The target is the Rap1a immunity protein domain-containing protein from Kiloniella.

Target sequence: MKYIMLLIAALTLTACPHQASRQSLQTAYDLSRDSEYSGKEFYDRCSNTQTDTRENQRERDICTWYIANVTSNKDVKQITCHPQWPSARMRHDMVVDYMNKNPDIQHNTARQIIINAMNSRYPCS

Starting minibinder sequence: MGELSDDQREFLRDAEEILDMFGVDPKTKEKALKEIRKALEEADSDDIDEFKPSASSKLMAFLD

Every structure and outcome here is a computed prediction, and none rests on a binding measurement.

## Candidate 1: D47F/K52M

D47F/K52M is far inferior to the starting design by the score. The binder's Asp47, in a loop, forms a salt bridge with target Lys74, while its Lys52, in helix 3, hydrogen-bonds to target Asn69, Ser72 and Asn73. Nonpolar replacements cannot supply these bonds, which may explain why the candidate has no reliable placement.

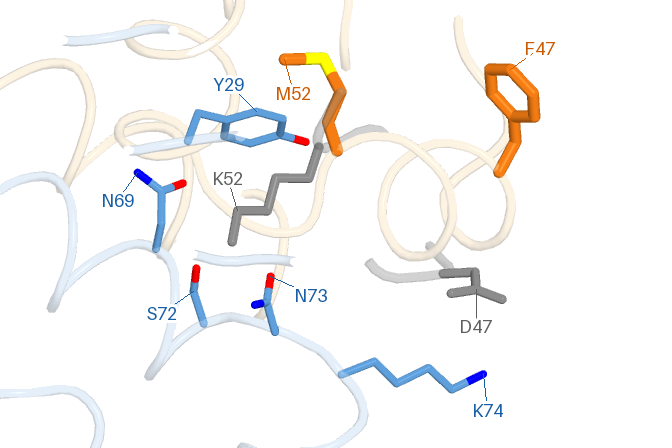
D47F/K52M is overlaid on the earlier pose, with old side chains gray, new ones orange, and target residues including Asn69, Ser72, Asn73 and Lys74 blue. Throughout, dashed lines are the polar contacts of just the one model drawn; the text goes by what most predictions agree on, which may be fewer bonds.

## Candidate 2: M21Q/D64E

M21Q/D64E is predicted to be harmless, but brings no gain and is not kept. In binder helix 1, Met21 rests against target Asp61 and Thr64, and glutamine retains the Asp61 contact. The binder's last residue stays acidic and only grazes the target.

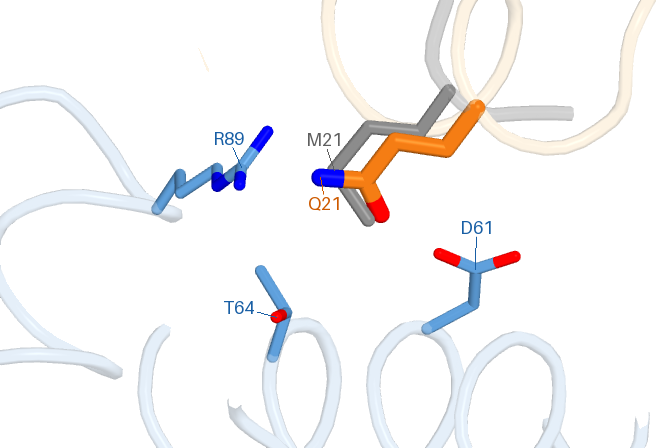
M21Q is shown with target Asp61, Thr64 and Arg89.

## Candidate 3: I48E/S56V

I48E/S56V, both in helix 3, is predicted to be very harmful. Binder Ile48 lies against target Lys74 and Lys77. Glutamate adds a hydrogen bond to the Lys74 backbone but approaches target Asp75, so charge repulsion is a plausible cost. Binder Val56 touches target Tyr29, as the serine does.

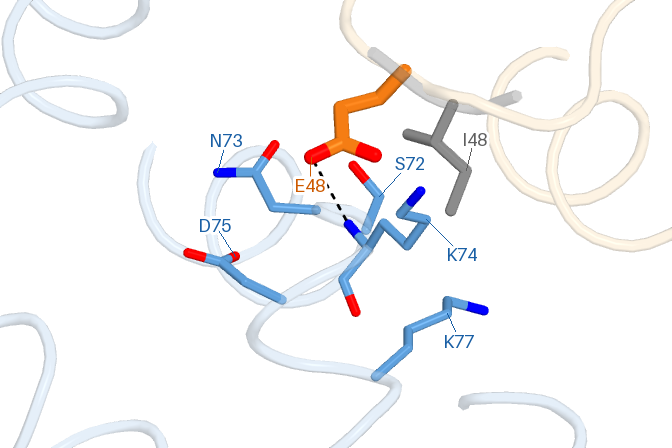
I48E appears among target Asn73, Lys74, Asp75 and Lys77.

## Candidate 4: D14E/G23T

With D14E/G23T, the design is far inferior by the score, and its position on the target is uncertain. Binder Asp14, in helix 1, forms a salt bridge with target Arg91. Glutamate keeps the charge but may be too long. Binder Gly23 has no stable target contact, though threonine could strain its loop.

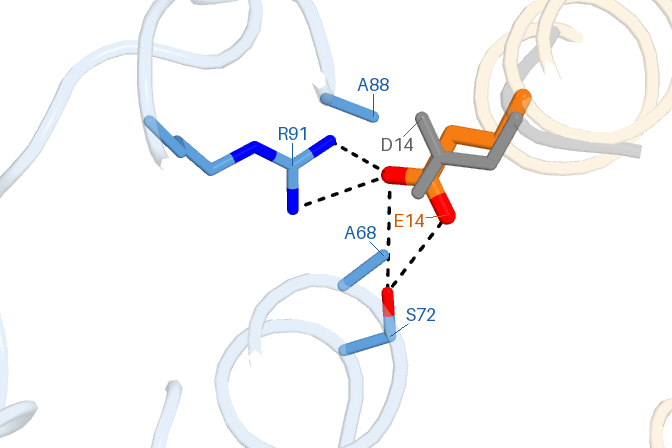
D14E is drawn beside target Ala88 and Arg91.

## Candidate 5: I48V/K52L

I48V/K52L is inferior to the running best by the score. Binder Val48 only brushes target Ser72 and Lys74. Binder Leu52 settles against target Tyr29 and Ser72, but this packing probably does not make up for the lysine's lost hydrogen bonds.

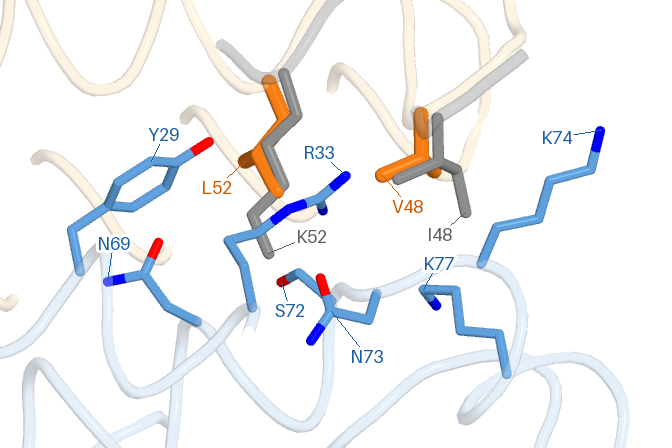
I48V/K52L is shown with target Tyr29, Asn69, Ser72 and Lys74.

## Candidate 6: P53L/D64Y

P53L/D64Y is predicted to be strongly harmful and yields no trustworthy complex. The binder's Pro53, in helix 3, and terminal Asp64 only skim target Tyr29 and Arg22, respectively. These contacts do not explain so large a loss.

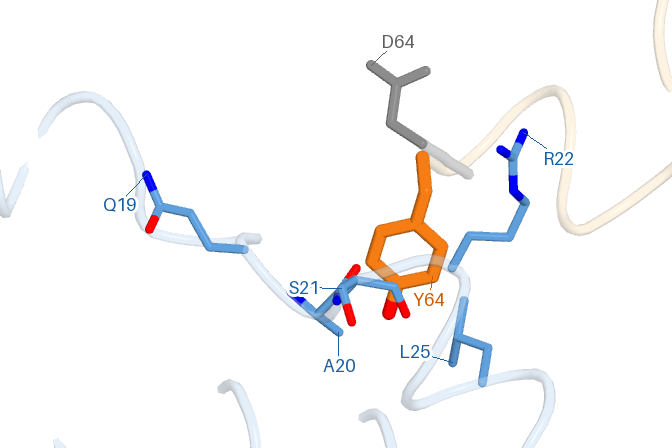
D64Y is laid onto the earlier pose near target Gln19, Arg22 and Leu25.

## Candidate 7: D14Q/D49Q

D14Q/D49Q leaves the design far inferior by the score, with no dependable pose. Neutral glutamine cannot reproduce binder Asp14's salt bridge to target Arg91. In helix 3, binder Asp49 lies against target Lys74, so both mutations remove a negative charge beside a positive one, and either could matter.

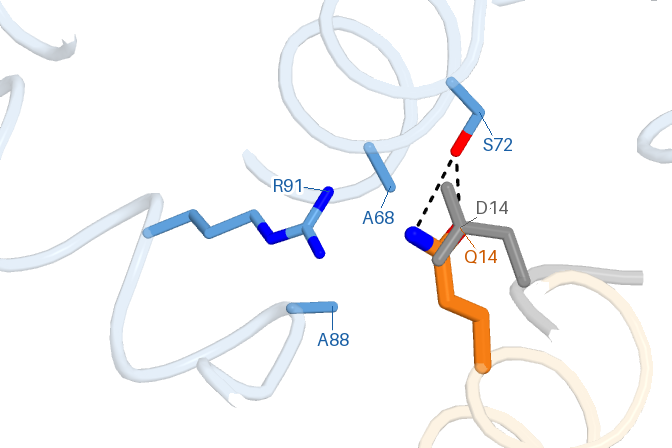
D14Q appears with target Ala88 and Arg91.

## Candidate 8: K52T/L59M

For K52T/L59M, the predicted effect is very harmful, and the binding arrangement is unresolved. Threonine is probably too short to reach binder Lys52's hydrogen-bond partners. Further along helix 3, Leu59 meets target Trp65, and a more flexible methionine may fit that ring less well.

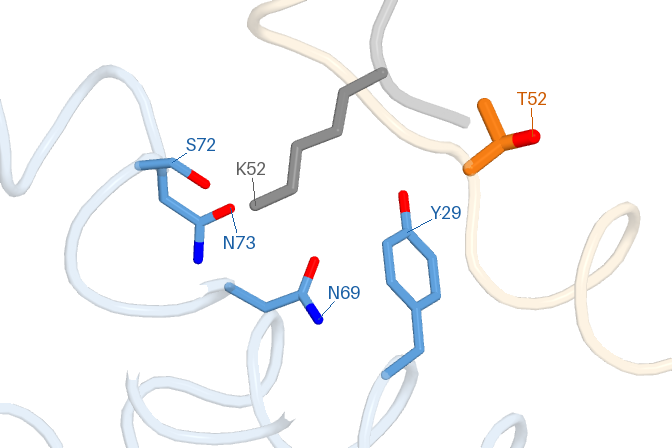
K52T is superimposed on the earlier pose beside target Asn69, Ser72 and Asn73.

## Candidate 9: E10A/D49F

E10A/D49F is far inferior by the score and cannot be placed with confidence. Binder Glu10, in helix 1, forms a salt bridge with target Lys77 and touches Gln84. Alanine removes that charge, while phenylalanine replaces the acid beside target Lys74, so a poorer charge match is a likely cause.

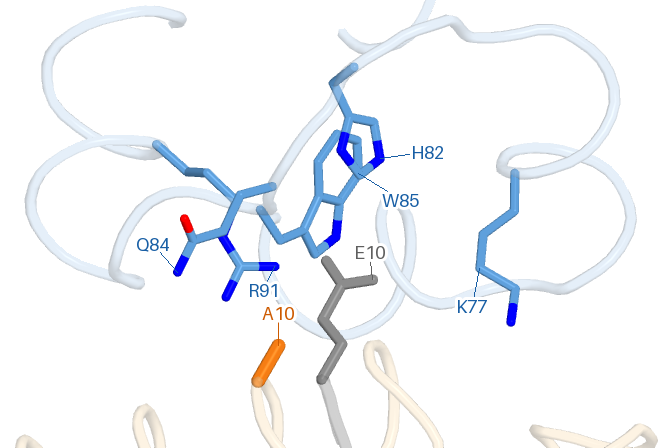
E10A is shown with target Lys77, His82 and Gln84.

## Candidate 10: F22Y/K52V

Together, F22Y/K52V are predicted to be highly harmful, and no convincing pose emerges. Binder Phe22, in helix 1, sits against target Leu25 and Asp61, where an added hydroxyl may be hard to accommodate. Valine also removes binder Lys52's hydrogen-bonding group, so the effects cannot be separated.

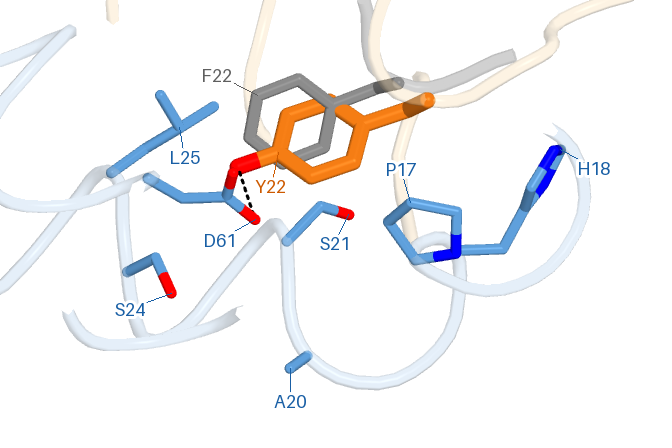
F22Y is drawn near target Ser21, Leu25 and Asp61.

## Candidate 11: E17H/D49W

E17H/D49W proves far inferior by the score, with its placement in doubt. Binder Glu17, in helix 1, hydrogen-bonds to target Ser87 and the backbone of Ala88 and Arg89. A carboxylate suits backbone NH groups, and histidine probably substitutes poorly. Tryptophan meanwhile replaces a small acid beside target Lys74.

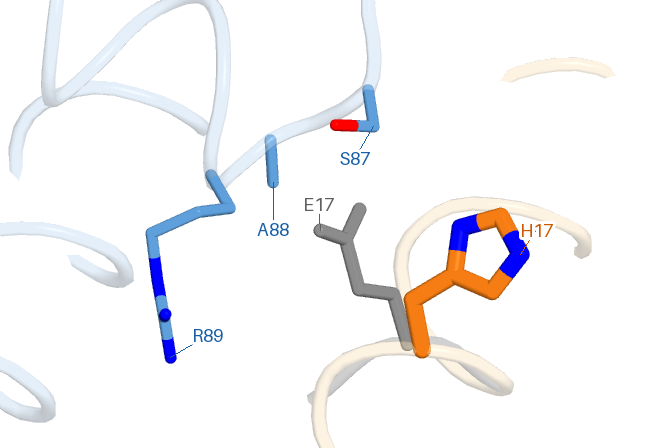
E17H is overlaid on the earlier pose with target Ser87, Ala88 and Arg89.

## Candidate 12: E10N/M60R

E10N/M60R is predicted to be very harmful, leaving no reliable model of the complex. Asparagine cannot keep the salt bridge to target Lys77. Binder Met60, in helix 3, nestles among target Leu25, Gln26, Tyr29 and Trp65, a largely nonpolar patch that probably disfavors arginine's charge.

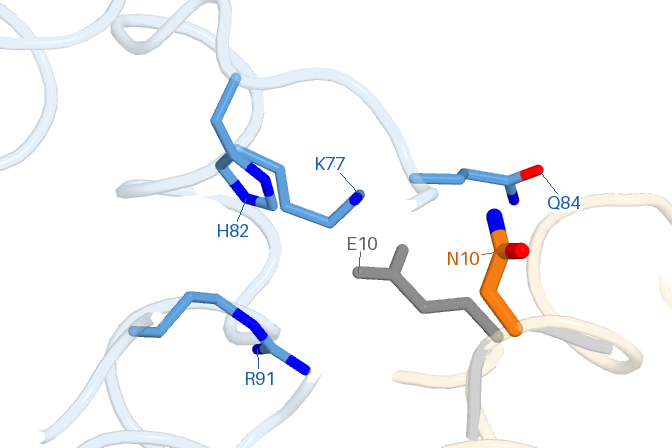
E10N is set onto the earlier pose near target Lys77, His82 and Gln84.

## Candidate 13: I18M/L63I

I18M/L63I is superior by the score and replaces the starting design as the running best. In binder helix 1, Met18 preserves the isoleucine's packing against target Trp65. In the binder's final loop, Ile63 keeps the contact with target Leu25, and its backbone gains a hydrogen bond to target Arg22. Both mutations conserve hydrophobic character, and either may refine the fit.

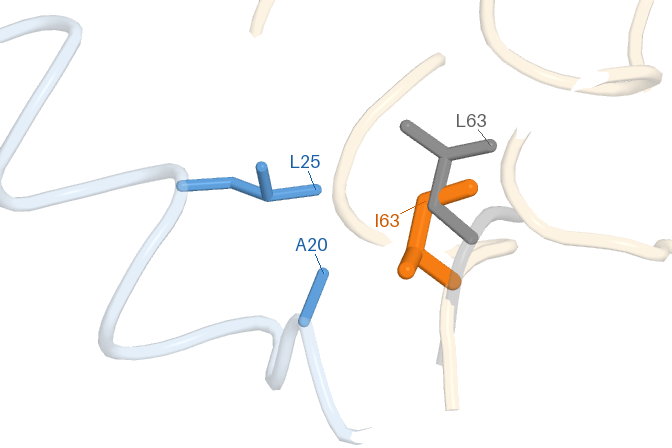
L63I appears beside target Ala20 and Leu25.

## Candidate 14: D14Y/I48H

D14Y/I48H is far inferior to the new running best by the score, and its pose is uncertain. Tyrosine replaces the small acid paired with target Arg91 with a bulky neutral ring. Histidine may also disturb the packing of binder Ile48, which now reaches target Ser72, Lys74 and Lys77.

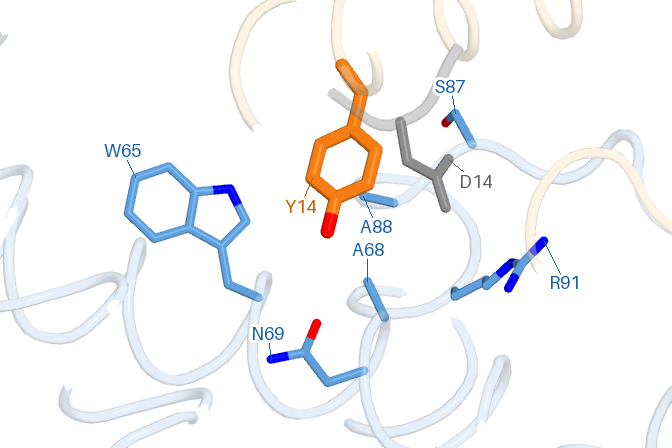
D14Y is shown with target Trp65, Ala88 and Arg91.

## Candidate 15: F22N/P53V

The pair F22N/P53V is predicted to be strongly harmful. Binder Asn22 hydrogen-bonds to target Asp61 but gives up the ring's packing against Leu25, while binder Val53, like proline, hardly reaches target Tyr29. The binder shifts, and its Met21 loses contact with target Asp61. The new polar bond seems a poor exchange for the aromatic surface.

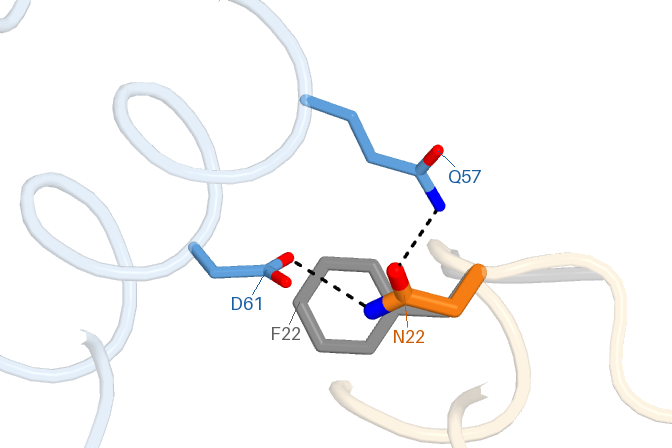
F22N is drawn with target Gln57 and Asp61, the old binder laid onto the new pose.

## Candidate 16: D14N/F22Y

D14N/F22Y comes out far inferior by the score, without a credible docked structure. Asparagine matches binder Asp14 in size but lacks the charge to pair with target Arg91. Tyrosine again adds a hydroxyl to the ring beside target Leu25. Either small change could be responsible.

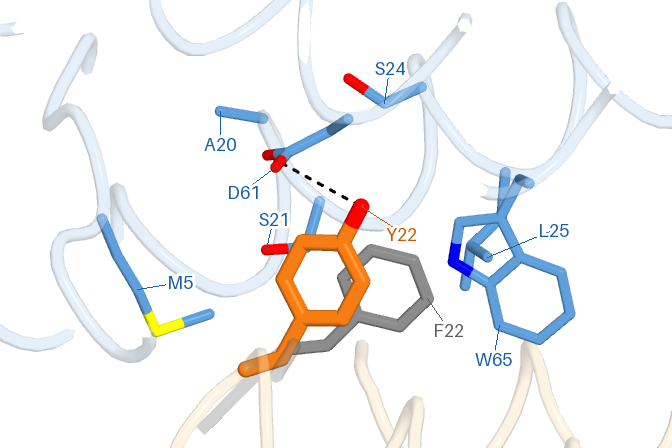
F22Y appears among target Leu25, Asp61 and Trp65.

## Candidate 17: I48P/S56N

I48P/S56N is predicted to be helpful, and both mutations join the running best. Binder Pro48 retains packing only against target Lys74, but it sits at the start of helix 3, where proline is often well tolerated. Binder Asn56 stays against target Tyr29 and adds hydrogen bonds to Trp65 and Asn69. Its longer polar reach may contribute to the gain, even as binder Met60 loses contact with target Trp65.

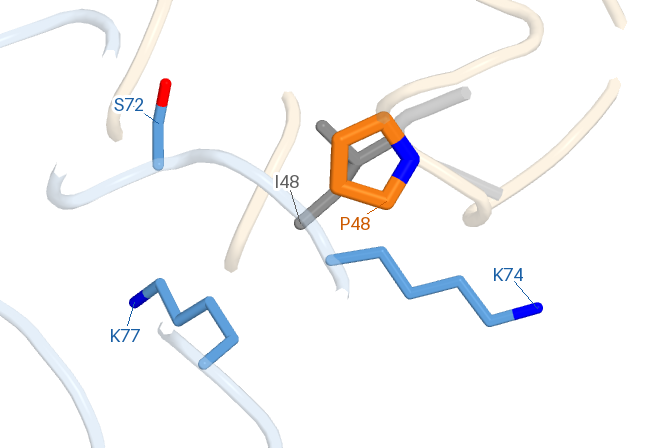
I48P is shown beside target Ser72, Lys74 and Lys77.

## Candidate 18: F11L/R13D

F11L/R13D, both in helix 1, is superior by the score and is carried forward. Binder Leu11 gives up most of the phenylalanine's contact with target Trp65. Binder Arg13 hydrogen-bonds to the backbone of target Trp85 and Pro86 but lies near target Arg91, whereas aspartate merely grazes target Gln84. Relief of charge repulsion may outweigh the lost bonds. Binder Glu10 also gains a hydrogen bond to target His82 and packing against Arg91.

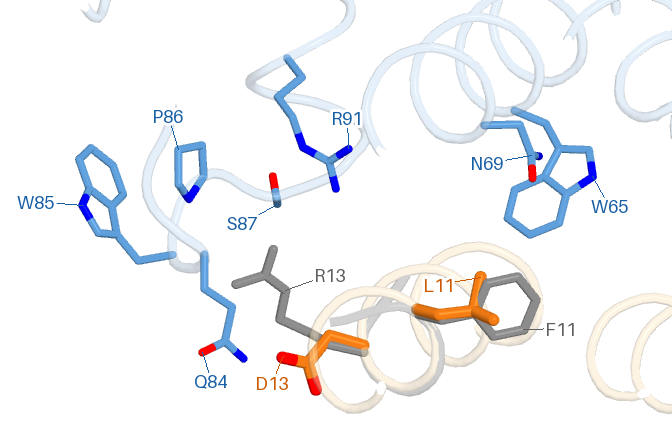
F11L/R13D is drawn with target Trp65, Gln84, Trp85, Pro86 and Arg91.

## Candidate 19: P48V/L59V

P48V/L59V is predicted to be very harmful and is dropped. Binder Val48 makes no lasting target contact, and the shorter Val59 loses target Trp65, only brushing Leu25. Binder Lys52 also loses a hydrogen bond to target Asn69, suggesting that helix 3 sits less snugly.

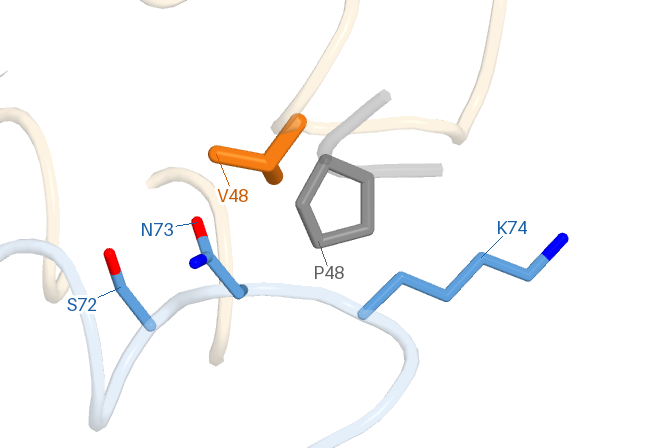
P48V appears with target Ser72, Asn73 and Lys74.

## What the target wants from a binder

The best design overall is candidate 18, which carries F11L/R13D/I18M/I48P/S56N/L63I. It is far superior to the start by the score, and its interface is predicted with confidence.

Final sequence: MGELSDDQRELLDDAEEMLDMFGVDPKTKEKALKEIRKALEEADSDDPDEFKPSANSKLMAFID

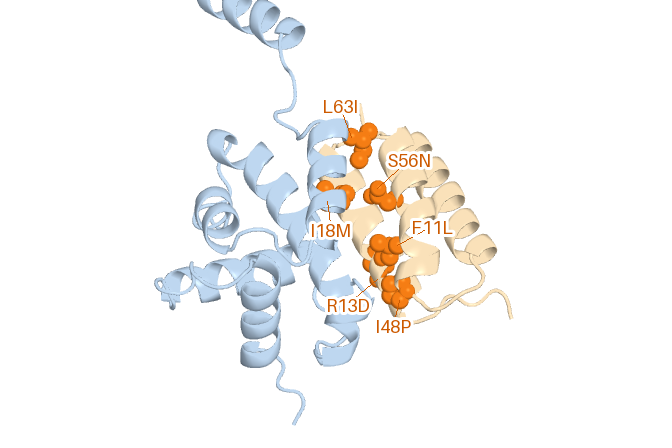
The final complex shows the target in pale blue and the binder in pale orange, with side chains that differ from the start as orange spheres.

The predictions favor binder acids facing the target's basic residues: Asp7 and Glu10 at Lys77, Asp14 at Arg91, Asp47 at Lys74, and Asp49 at Arg33. They also favor polar groups with enough reach. Binder Glu17 bonds to the backbone of target Ala88 and Arg89, and binder Lys52 to target Asn69, Ser72 and Asn73. Binder Asn56 bonds to target Gln26 in the final model.

Around target Leu25 and Trp65, the preference is for sizeable hydrophobic side chains, supplied by binder Met18, Phe22, Leu59, Met60 and Ile63. Proline suits binder position 48, against target Lys74.

The predictions argue against replacing binder Asp14 or Lys52, neutralizing Glu10, making positions 22 or 60 more polar, shortening Leu59, or placing like charges near target Asp75 and Arg91. Because every candidate changes two residues, each single-position preference remains an inference.